The target was a glycosyltransferase from Enterobacterales, possibly a single domain of the enzyme. The binding site combined helices and loops, with hydrophobic side chains lying among charged ones, and the binder was a nanobody.

Target: MKHYIGIKIDHNFVDSNKDRTILHIARLVEKKGTTYLIDAIKKIENHLDGFVVNIVGDGPLFNELKGKIESLGLDRHIKMLGEIPHEQVMNLVKTSSMLIVPSVTAKSGDSEGLPTVILEASANQVPVIGTYHAGIPEAIRDEVTGYLIDEKDINALGERIKFLIQNENLRNTLGKNARNLMCEKFDLDKQSFLLEQEYERLINEK

Starting nanobody: EVQLVESGGGLVQAGGSLRLSCVASGIDGKLIAMAWYRQPPGNERDWVATIVFSFIFYADSVKGRFTVSRDNAKNTLYLQMNSLEPEDTATYYCWDDPREIWGQGTLVTVSS

The predicted pose of the binder on its target:
Amino acid sequence: MKHYIGIKIDHNFVDSNKDRTILHIARLVEKKGTTYLIDAIKKIENHLDGFVVNIVGDGPLFNELKGKIESLGLDRHIKMLGEIPHEQVMNLVKTSSMLIVPSVTAKSGDSEGLPTVILEASANQVPVIGTYHAGIPEAIRDEVTGYLIDEKDINALGERIKFLIQNENLRNTLGKNARNLMCEKFDLDKQSFLLEQEYERLINEK
Amino acid sequence: EVQLVESGGGLVQAGGSLRLSCVASGIDGKLIAMAWYRQPPGNERDWVATIVFSFIFYADSVKGRFTVSRDNAKNTLYLQMNSLEPEDTATYYCWDDPREIWGQGTLVTVSS
Repeated sequence: MKHYIGIKIDHNFVDSNKDRTILHIARLVEKKGTTYLIDAIKKIENHLDGFVVNIVGDGPLFNELKGKIESLGLDRHIKMLGEIPHEQVMNLVKTSSMLIVPSVTAKSGDSEGLPTVILEASANQVPVIGTYHAGIPEAIRDEVTGYLIDEKDINALGERIKFLIQNENLRNTLGKNARNLMCEKFDLDKQSFLLEQEYERLINEK
Repeated sequence: EVQLVESGGGLVQAGGSLRLSCVASGIDGKLIAMAWYRQPPGNERDWVATIVFSFIFYADSVKGRFTVSRDNAKNTLYLQMNSLEPEDTATYYCWDDPREIWGQGTLVTVSS
């Protein structure tokens, strides 16, 4: 499912072409915390300023989450895209203003390790809001490359999303810092080429 | 069909070392993003470490004691565990993140 990195790595900050979109990519299971993103968007629905939330993925919670979006009146703000081709996923990663990874420990004890989509977003200068959960804090430097919030803290999640909505220069700065961290640890030209080879096959064969 | 098989577990005295291996068979492509988890007796599975390309990330509880490495020629992920403590006792699992496949696990017991 997960893989690394788009090709357009050295794009200038000034030339950034991000859409007014908020991205969440996950198999729709409890530990991915999609329900908390929906709740956070409800709390800030009057502050979305034309932003749309794209939820990419499928899973056992799909219908429950769709019903929740509808019951909260959020249909025009939150789009559940289901599983889509890898090329389209990569385009969303490259063009979204932020990525949200609100992972939690599920009631069953199921938890994340390190969601590698965080690294893909960072390589594309997209700031990530994640939780203090498992390996997520290893990939996000709070207030430098993105934000970290406590698990299930809907209020903090909403406030960070709203803050990024309102502050384009901040989004761009956090995204640039996120990419710089990746570049310091990686030969991104080499890794981008390898990542594209691993690609769509793994995602589409699910 | 991809399968992950861990080995190298066993009984070791506190302060000792073990090296775990996770061999992938039936692979079509490379081992890009892999992780180690552990499940202590009677507890939930905990994240230990993740390797993605050349990036390596560790849980706080194992930093400085455990080292992950990968041999792409052998399709093998390694976990070198040093300065083992009784709380490191667990079944250790290998995880292939893109393929979402778990290994069978290998038991590590650290005696006091």

Numbering ran sequentially along each chain, without an antibody scheme. All structures and binding effects were computed and would need confirmation by experiment.

## Step 1: CDR1, CDR2 and CDR3

D28Q/T50M/P98W reduced predicted binding. Binder Asp28 had hydrogen-bonded to target Arg201 through the backbone, while binder Thr50 and Pro98 had met target Leu114 and Leu202, respectively. The bulkier variant could not be placed reliably, and no single edit could be blamed.

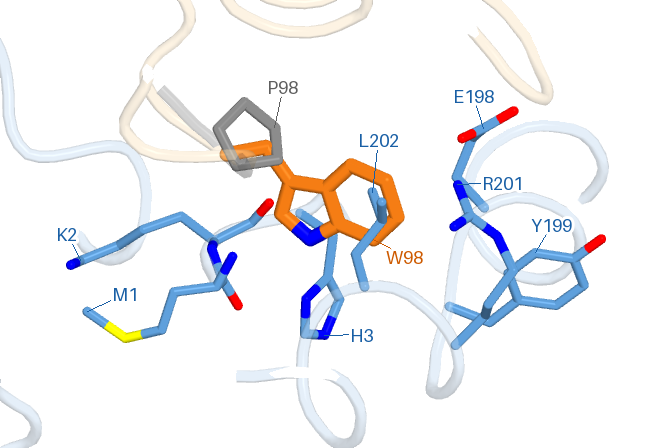
P98W near target Tyr199, Arg201 and Leu202, overlaid on the earlier pose, with the old side chain gray, the new one orange and target residues blue. In every panel, a dashed line is a polar contact in that particular model; the text counts only contacts that most of the models share.

## Step 2: Lys30, Arg99 and Glu100

K30Y/R99Y/E100V was predicted to weaken binding. It removed three binder charges: Lys30 had grazed target Glu198, Arg99 had rested on target Leu202, and Glu100 had no stable partner. No dependable pose emerged to explain the loss.

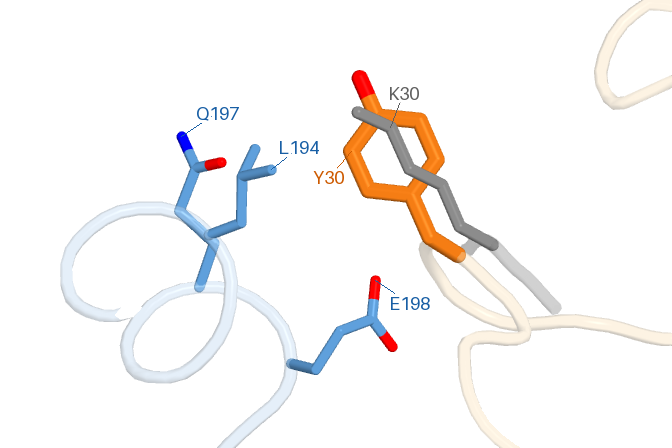
K30Y near target Leu194, Gln197 and Glu198, overlaid on the earlier pose.

## Step 3: Phe55 in CDR2

F55L improved predicted binding and entered the working design. Leucine kept the contacts with target Lys185 and Phe186 but gave up Met182, and binder Ile32 and Arg99 also lost their contacts. A smaller hydrophobic side chain may have fitted more comfortably, although the contacts alone did not explain the gain.

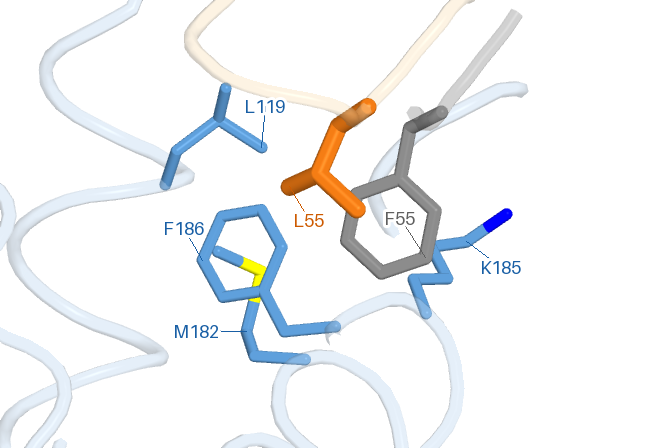
F55L beside target Met182, Lys185 and Phe186.

## Step 4: Aspartate at 55

L55D was predicted to be damaging. The nanobody adopted a different pose, in which the aspartate left target Lys185 and Phe186 for Leu188 and the like-charged Glu120. A carboxylate was probably a poor substitute on a surface suited to hydrophobic packing.

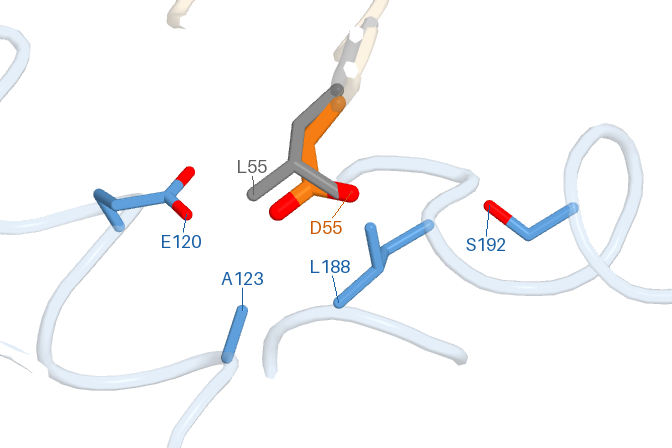
L55D near target Glu120 and Leu188, with the old binder overlaid on the new pose.

## Step 5: Serine at 55

Predicted binding fell sharply with L55S, and the complex could not be modelled with confidence. Small, polar serine presumably could not cover target Phe186 and the aliphatic stem of Lys185 as leucine had.

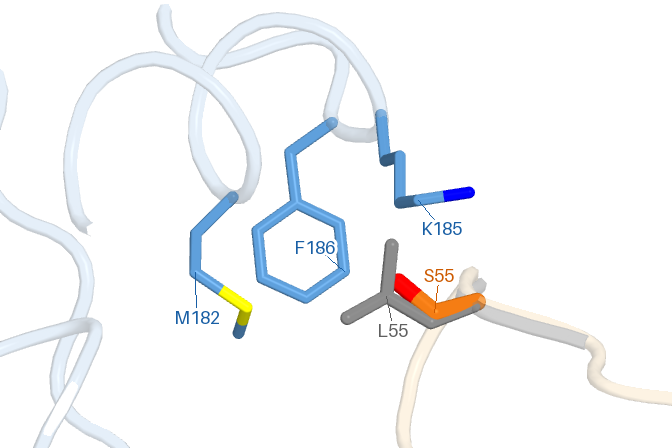
L55S near target Met182, Lys185 and Phe186, overlaid on the earlier pose.

## Step 6: Asp28 in CDR1

D28V was predicted to weaken binding. Binder Asp28 no longer held a stable contact in the working design, and valine made none either. Binder Glu100 gained a contact with target His3, but this left the decline unexplained.

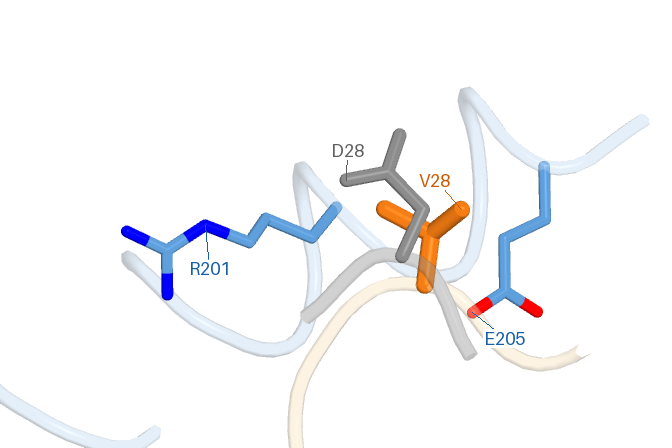
D28V with target Arg201 and Glu205.

## Step 7: Phe53 in CDR2

F53Y was predicted to be advantageous and was carried forward. Binder Phe53 by now lay against target Ile7, and tyrosine preserved that aromatic packing while adding a hydroxyl. A salt bridge also appeared between binder Arg19 and target Glu200, so the benefit may have been indirect.

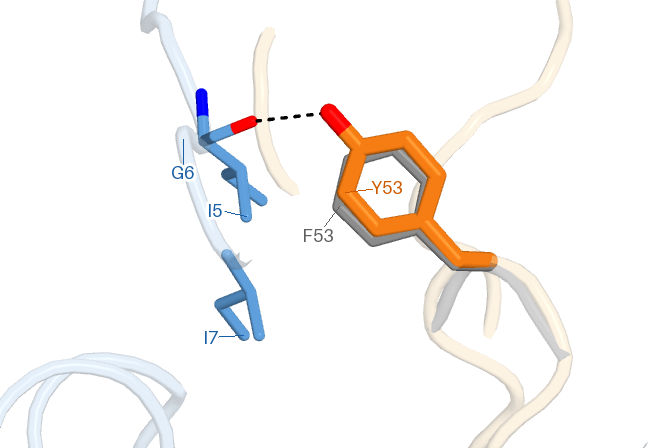
F53Y beside target Ile5, Gly6 and Ile7, with the old binder overlaid on the new pose.

## Step 8: Ser54 in CDR2

S54D reduced predicted binding. Serine had touched target Phe186 and Lys190, whereas aspartate kept only Phe186. The pose shifted, separating binder Tyr53 from target Ile7 and binder Pro98 from target Ile5, and these hydrophobic losses may have accounted for the decline.

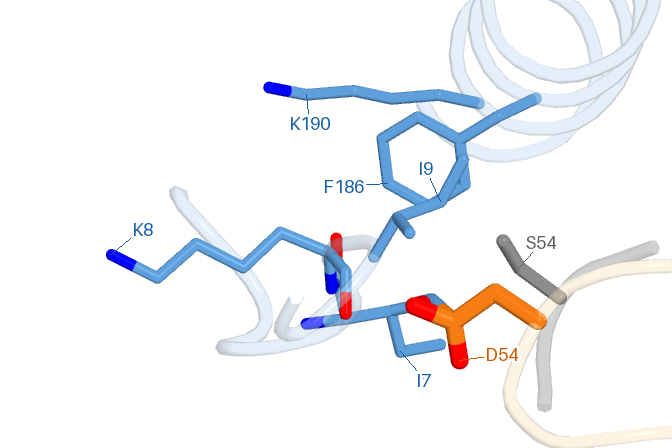
S54D near target Ile7, Phe186 and Lys190.

## Step 9: Lys30 in CDR1

K30D left predicted binding essentially unchanged and was not retained. Neither side chain engaged the target consistently, which probably explained why the charge could be reversed. Binder Ser54 lost its contact with target Phe186 at no evident cost.

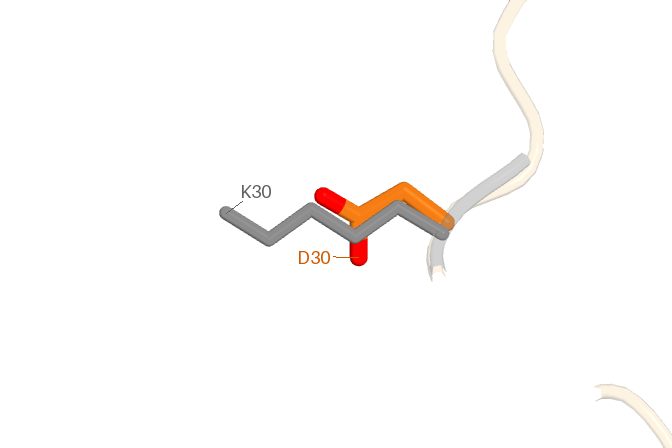
K30D, with no target residue near enough to be drawn.

## Step 10: Three positions in CDR2

V52P/S54K/L55S was predicted to be severely damaging. No reliable pose replaced the one in which binder Val52 met target Leu119 and binder residues 54 and 55 met target Phe186. L55S alone had produced a large loss, so the effects of the other two edits remained unknown.

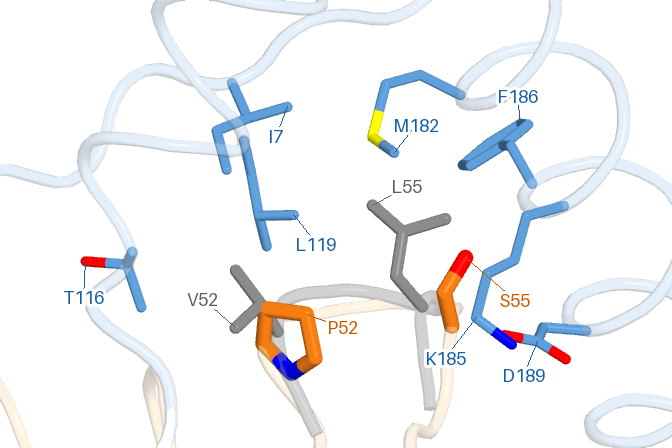
V52P and L55S near target Leu119, Lys185 and Phe186, overlaid on the earlier pose.

## Step 11: Lysine at 55

L55K greatly weakened predicted binding and left the pose uncertain. Lysine would have brought a positive charge to leucine's place beside target Lys185 and Phe186. Together with the aspartate and serine results, this suggested a need for hydrophobic character here.

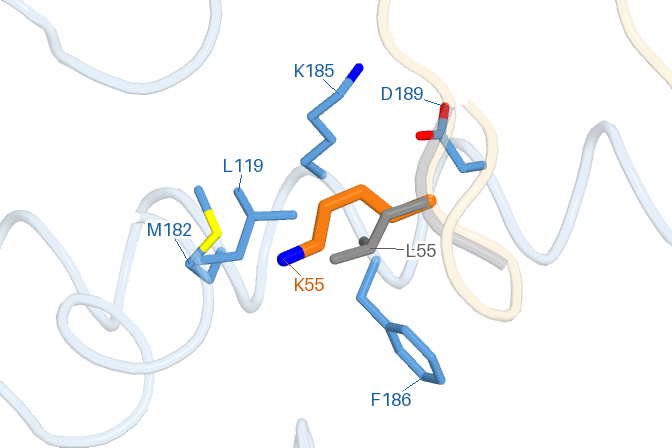
L55K near target Met182, Lys185 and Phe186, overlaid on the earlier pose.

## Step 12: Phe57 in CDR2

With F57R, predicted binding was strongly reduced. The phenyl ring had nestled among target Leu114, Leu119, Glu138, Ala139 and Lys185, and the variant had no convincing placement. Arginine probably suited this largely nonpolar pocket poorly, despite the nearby glutamate.

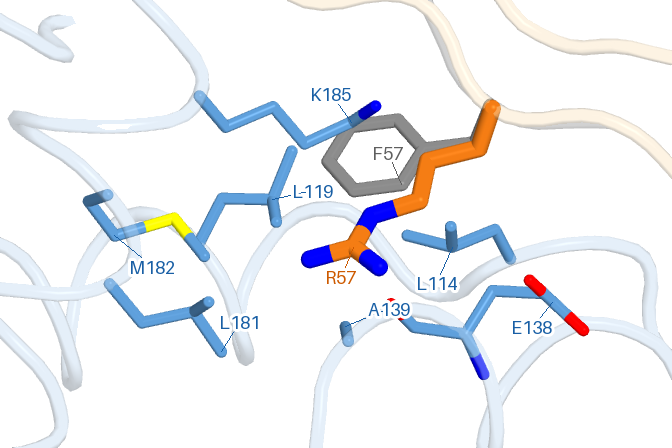
F57R among target Leu114, Leu119, Glu138, Ala139 and Lys185, overlaid on the earlier pose.

## Step 13: Lysine at 56

I56K was predicted to be tolerated, without improving on the working design. Binder Ile56 had formed backbone hydrogen bonds with target Lys185 and Asp189 and had also leaned against Asp189. Lysine retained only the bond to Lys185, suggesting that the Asp189 contacts were dispensable.

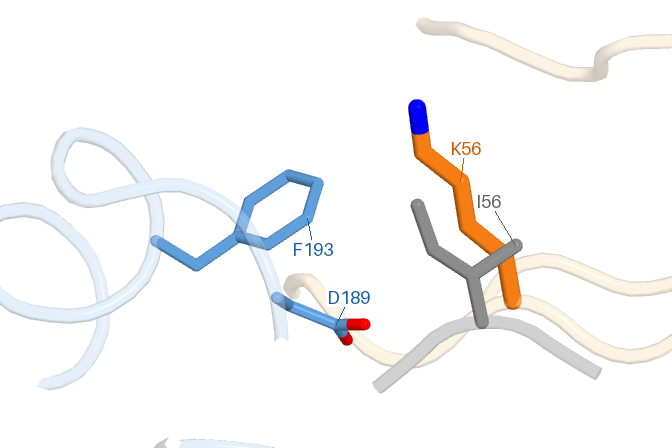
I56K near target Asp189 and Phe193.

## Step 14: Leucine at 56

Predicted binding was about the same with I56L, and isoleucine was kept. Both backbone hydrogen bonds survived, although the pose shifted and the packing against target Asp189 was lost, as was that of binder Pro98 against target Ile5. This position appeared to contribute mainly through its backbone.

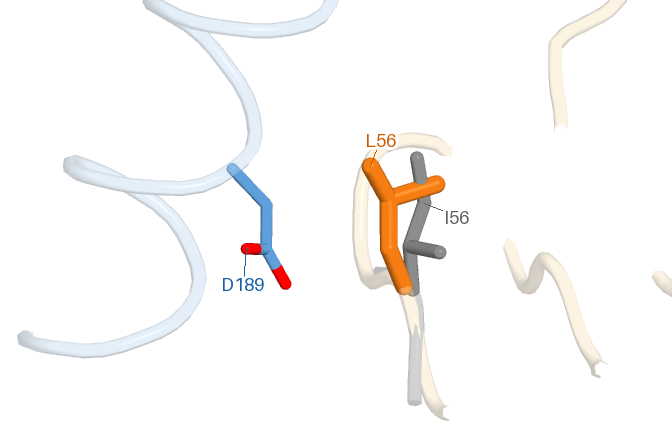
I56L beside target Asp189.

## Step 15: Asp97 in CDR3

D97N was predicted to weaken binding substantially. Aspartate had only brushed target Ile5 and Thr116. Asparagine settled against Ile5, but the pose moved, breaking the binder's Arg19 salt bridge, its Ser54 contact with target Phe186 and its Ile56 hydrogen bond to target Lys185. The carboxylate may therefore have helped to orient the nanobody.

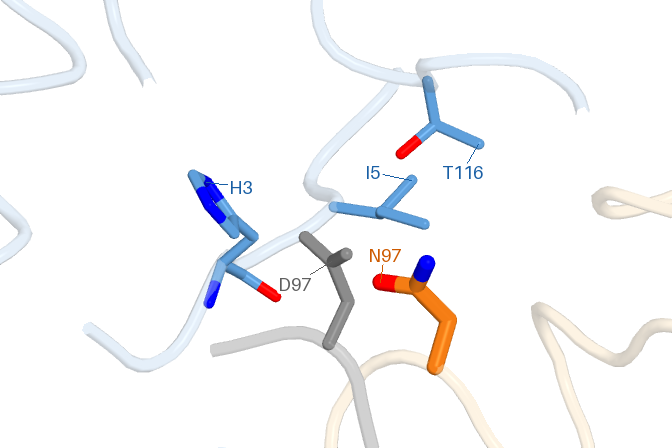
D97N near target His3, Ile5 and Thr116.

## Step 16: Ser54, Leu55 and Asp97

S54Y/L55N/D97V caused a large reduction in predicted binding, and no trustworthy pose was obtained. It replaced two binder residues facing target Phe186 and removed the carboxylate near target Thr116. The loss agreed with the earlier sensitivity of positions 55 and 97, but could not be assigned to one edit.

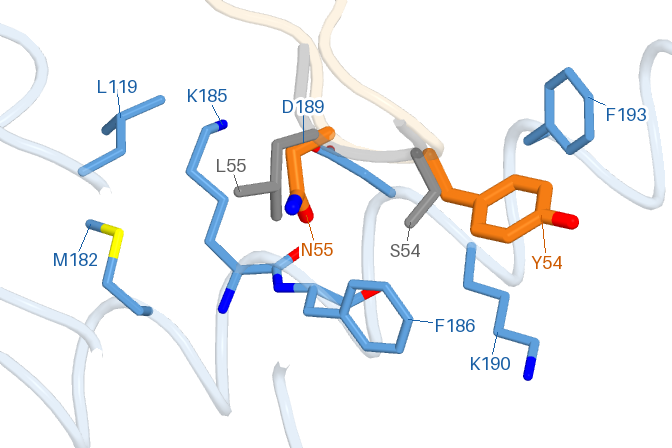
S54Y and L55N near target Lys185, Phe186 and Lys190, overlaid on the earlier pose.

## Step 17: Val52, Ser54 and Pro98

V52A/S54D/P98R was predicted to strengthen binding and became the working design. In a shifted pose, binder Ala52 only skimmed target Thr116 and Leu119, Asp54 kept target Phe186 but not Lys190, and residue 98 exchanged target Ile5 for Tyr4. Binder Tyr53 gained target Gly6, while the Arg19 salt bridge disappeared. S54D alone had been unfavorable, so the gain presumably depended on one or both accompanying edits.

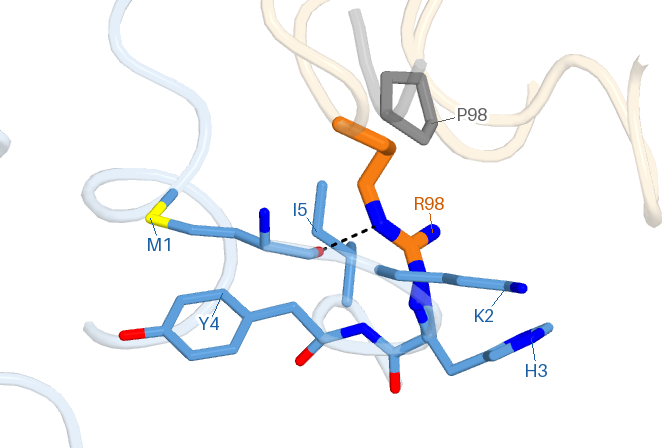
P98R beside target residues Met1 to Ile5, including Tyr4.

## Final design and target preferences

The best design carried V52A/F53Y/S54D/F55L/P98R. Its predicted binding was greatly improved over the start, and its interface was modelled with confidence.

Final nanobody: EVQLVESGGGLVQAGGSLRLSCVASGIDGKLIAMAWYRQPPGNERDWVATIAYDLIFYADSVKGRFTVSRDNAKNTLYLQMNSLEPEDTATYYCWDDRREIWGQGTLVTVSS

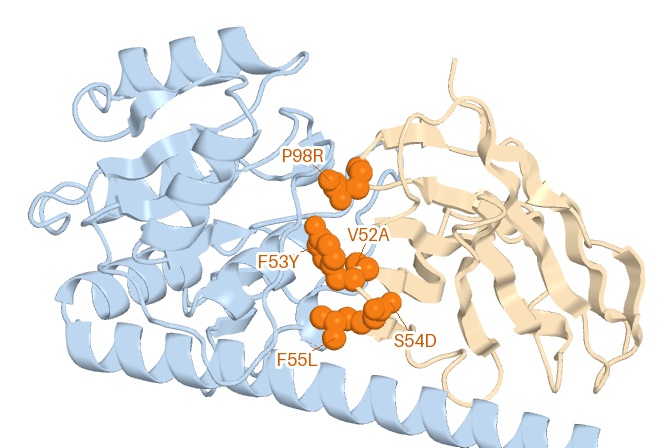
The final complex, with the target pale blue, the binder pale orange and side chains that differ from the start as orange spheres.

The predictions favored a hydrophobic core in the binder's CDR2: leucine at 55 against target Lys185 and Phe186, phenylalanine at 57 against target Leu114, Leu119 and Ala139, and tyrosine at 53 along target Ile5 to Ile7. Position 56 supplied backbone hydrogen bonds and accepted different side chains. In CDR3, aspartate was preferred at 97, where it finally hydrogen-bonded to target Thr116. Ala52, Asp54 and Arg98 were favored as a set.

The binder's framework completed the modelled interface, with Tyr37, Trp47 and Thr50 covering target Gly113 and Leu114, and Lys63 pairing with target Glu138. None of these was varied alone. The predictions argued against polar or charged residues at binder position 55, arginine at 57, asparagine at 97, valine at 28 and aspartate at 54 as a lone edit.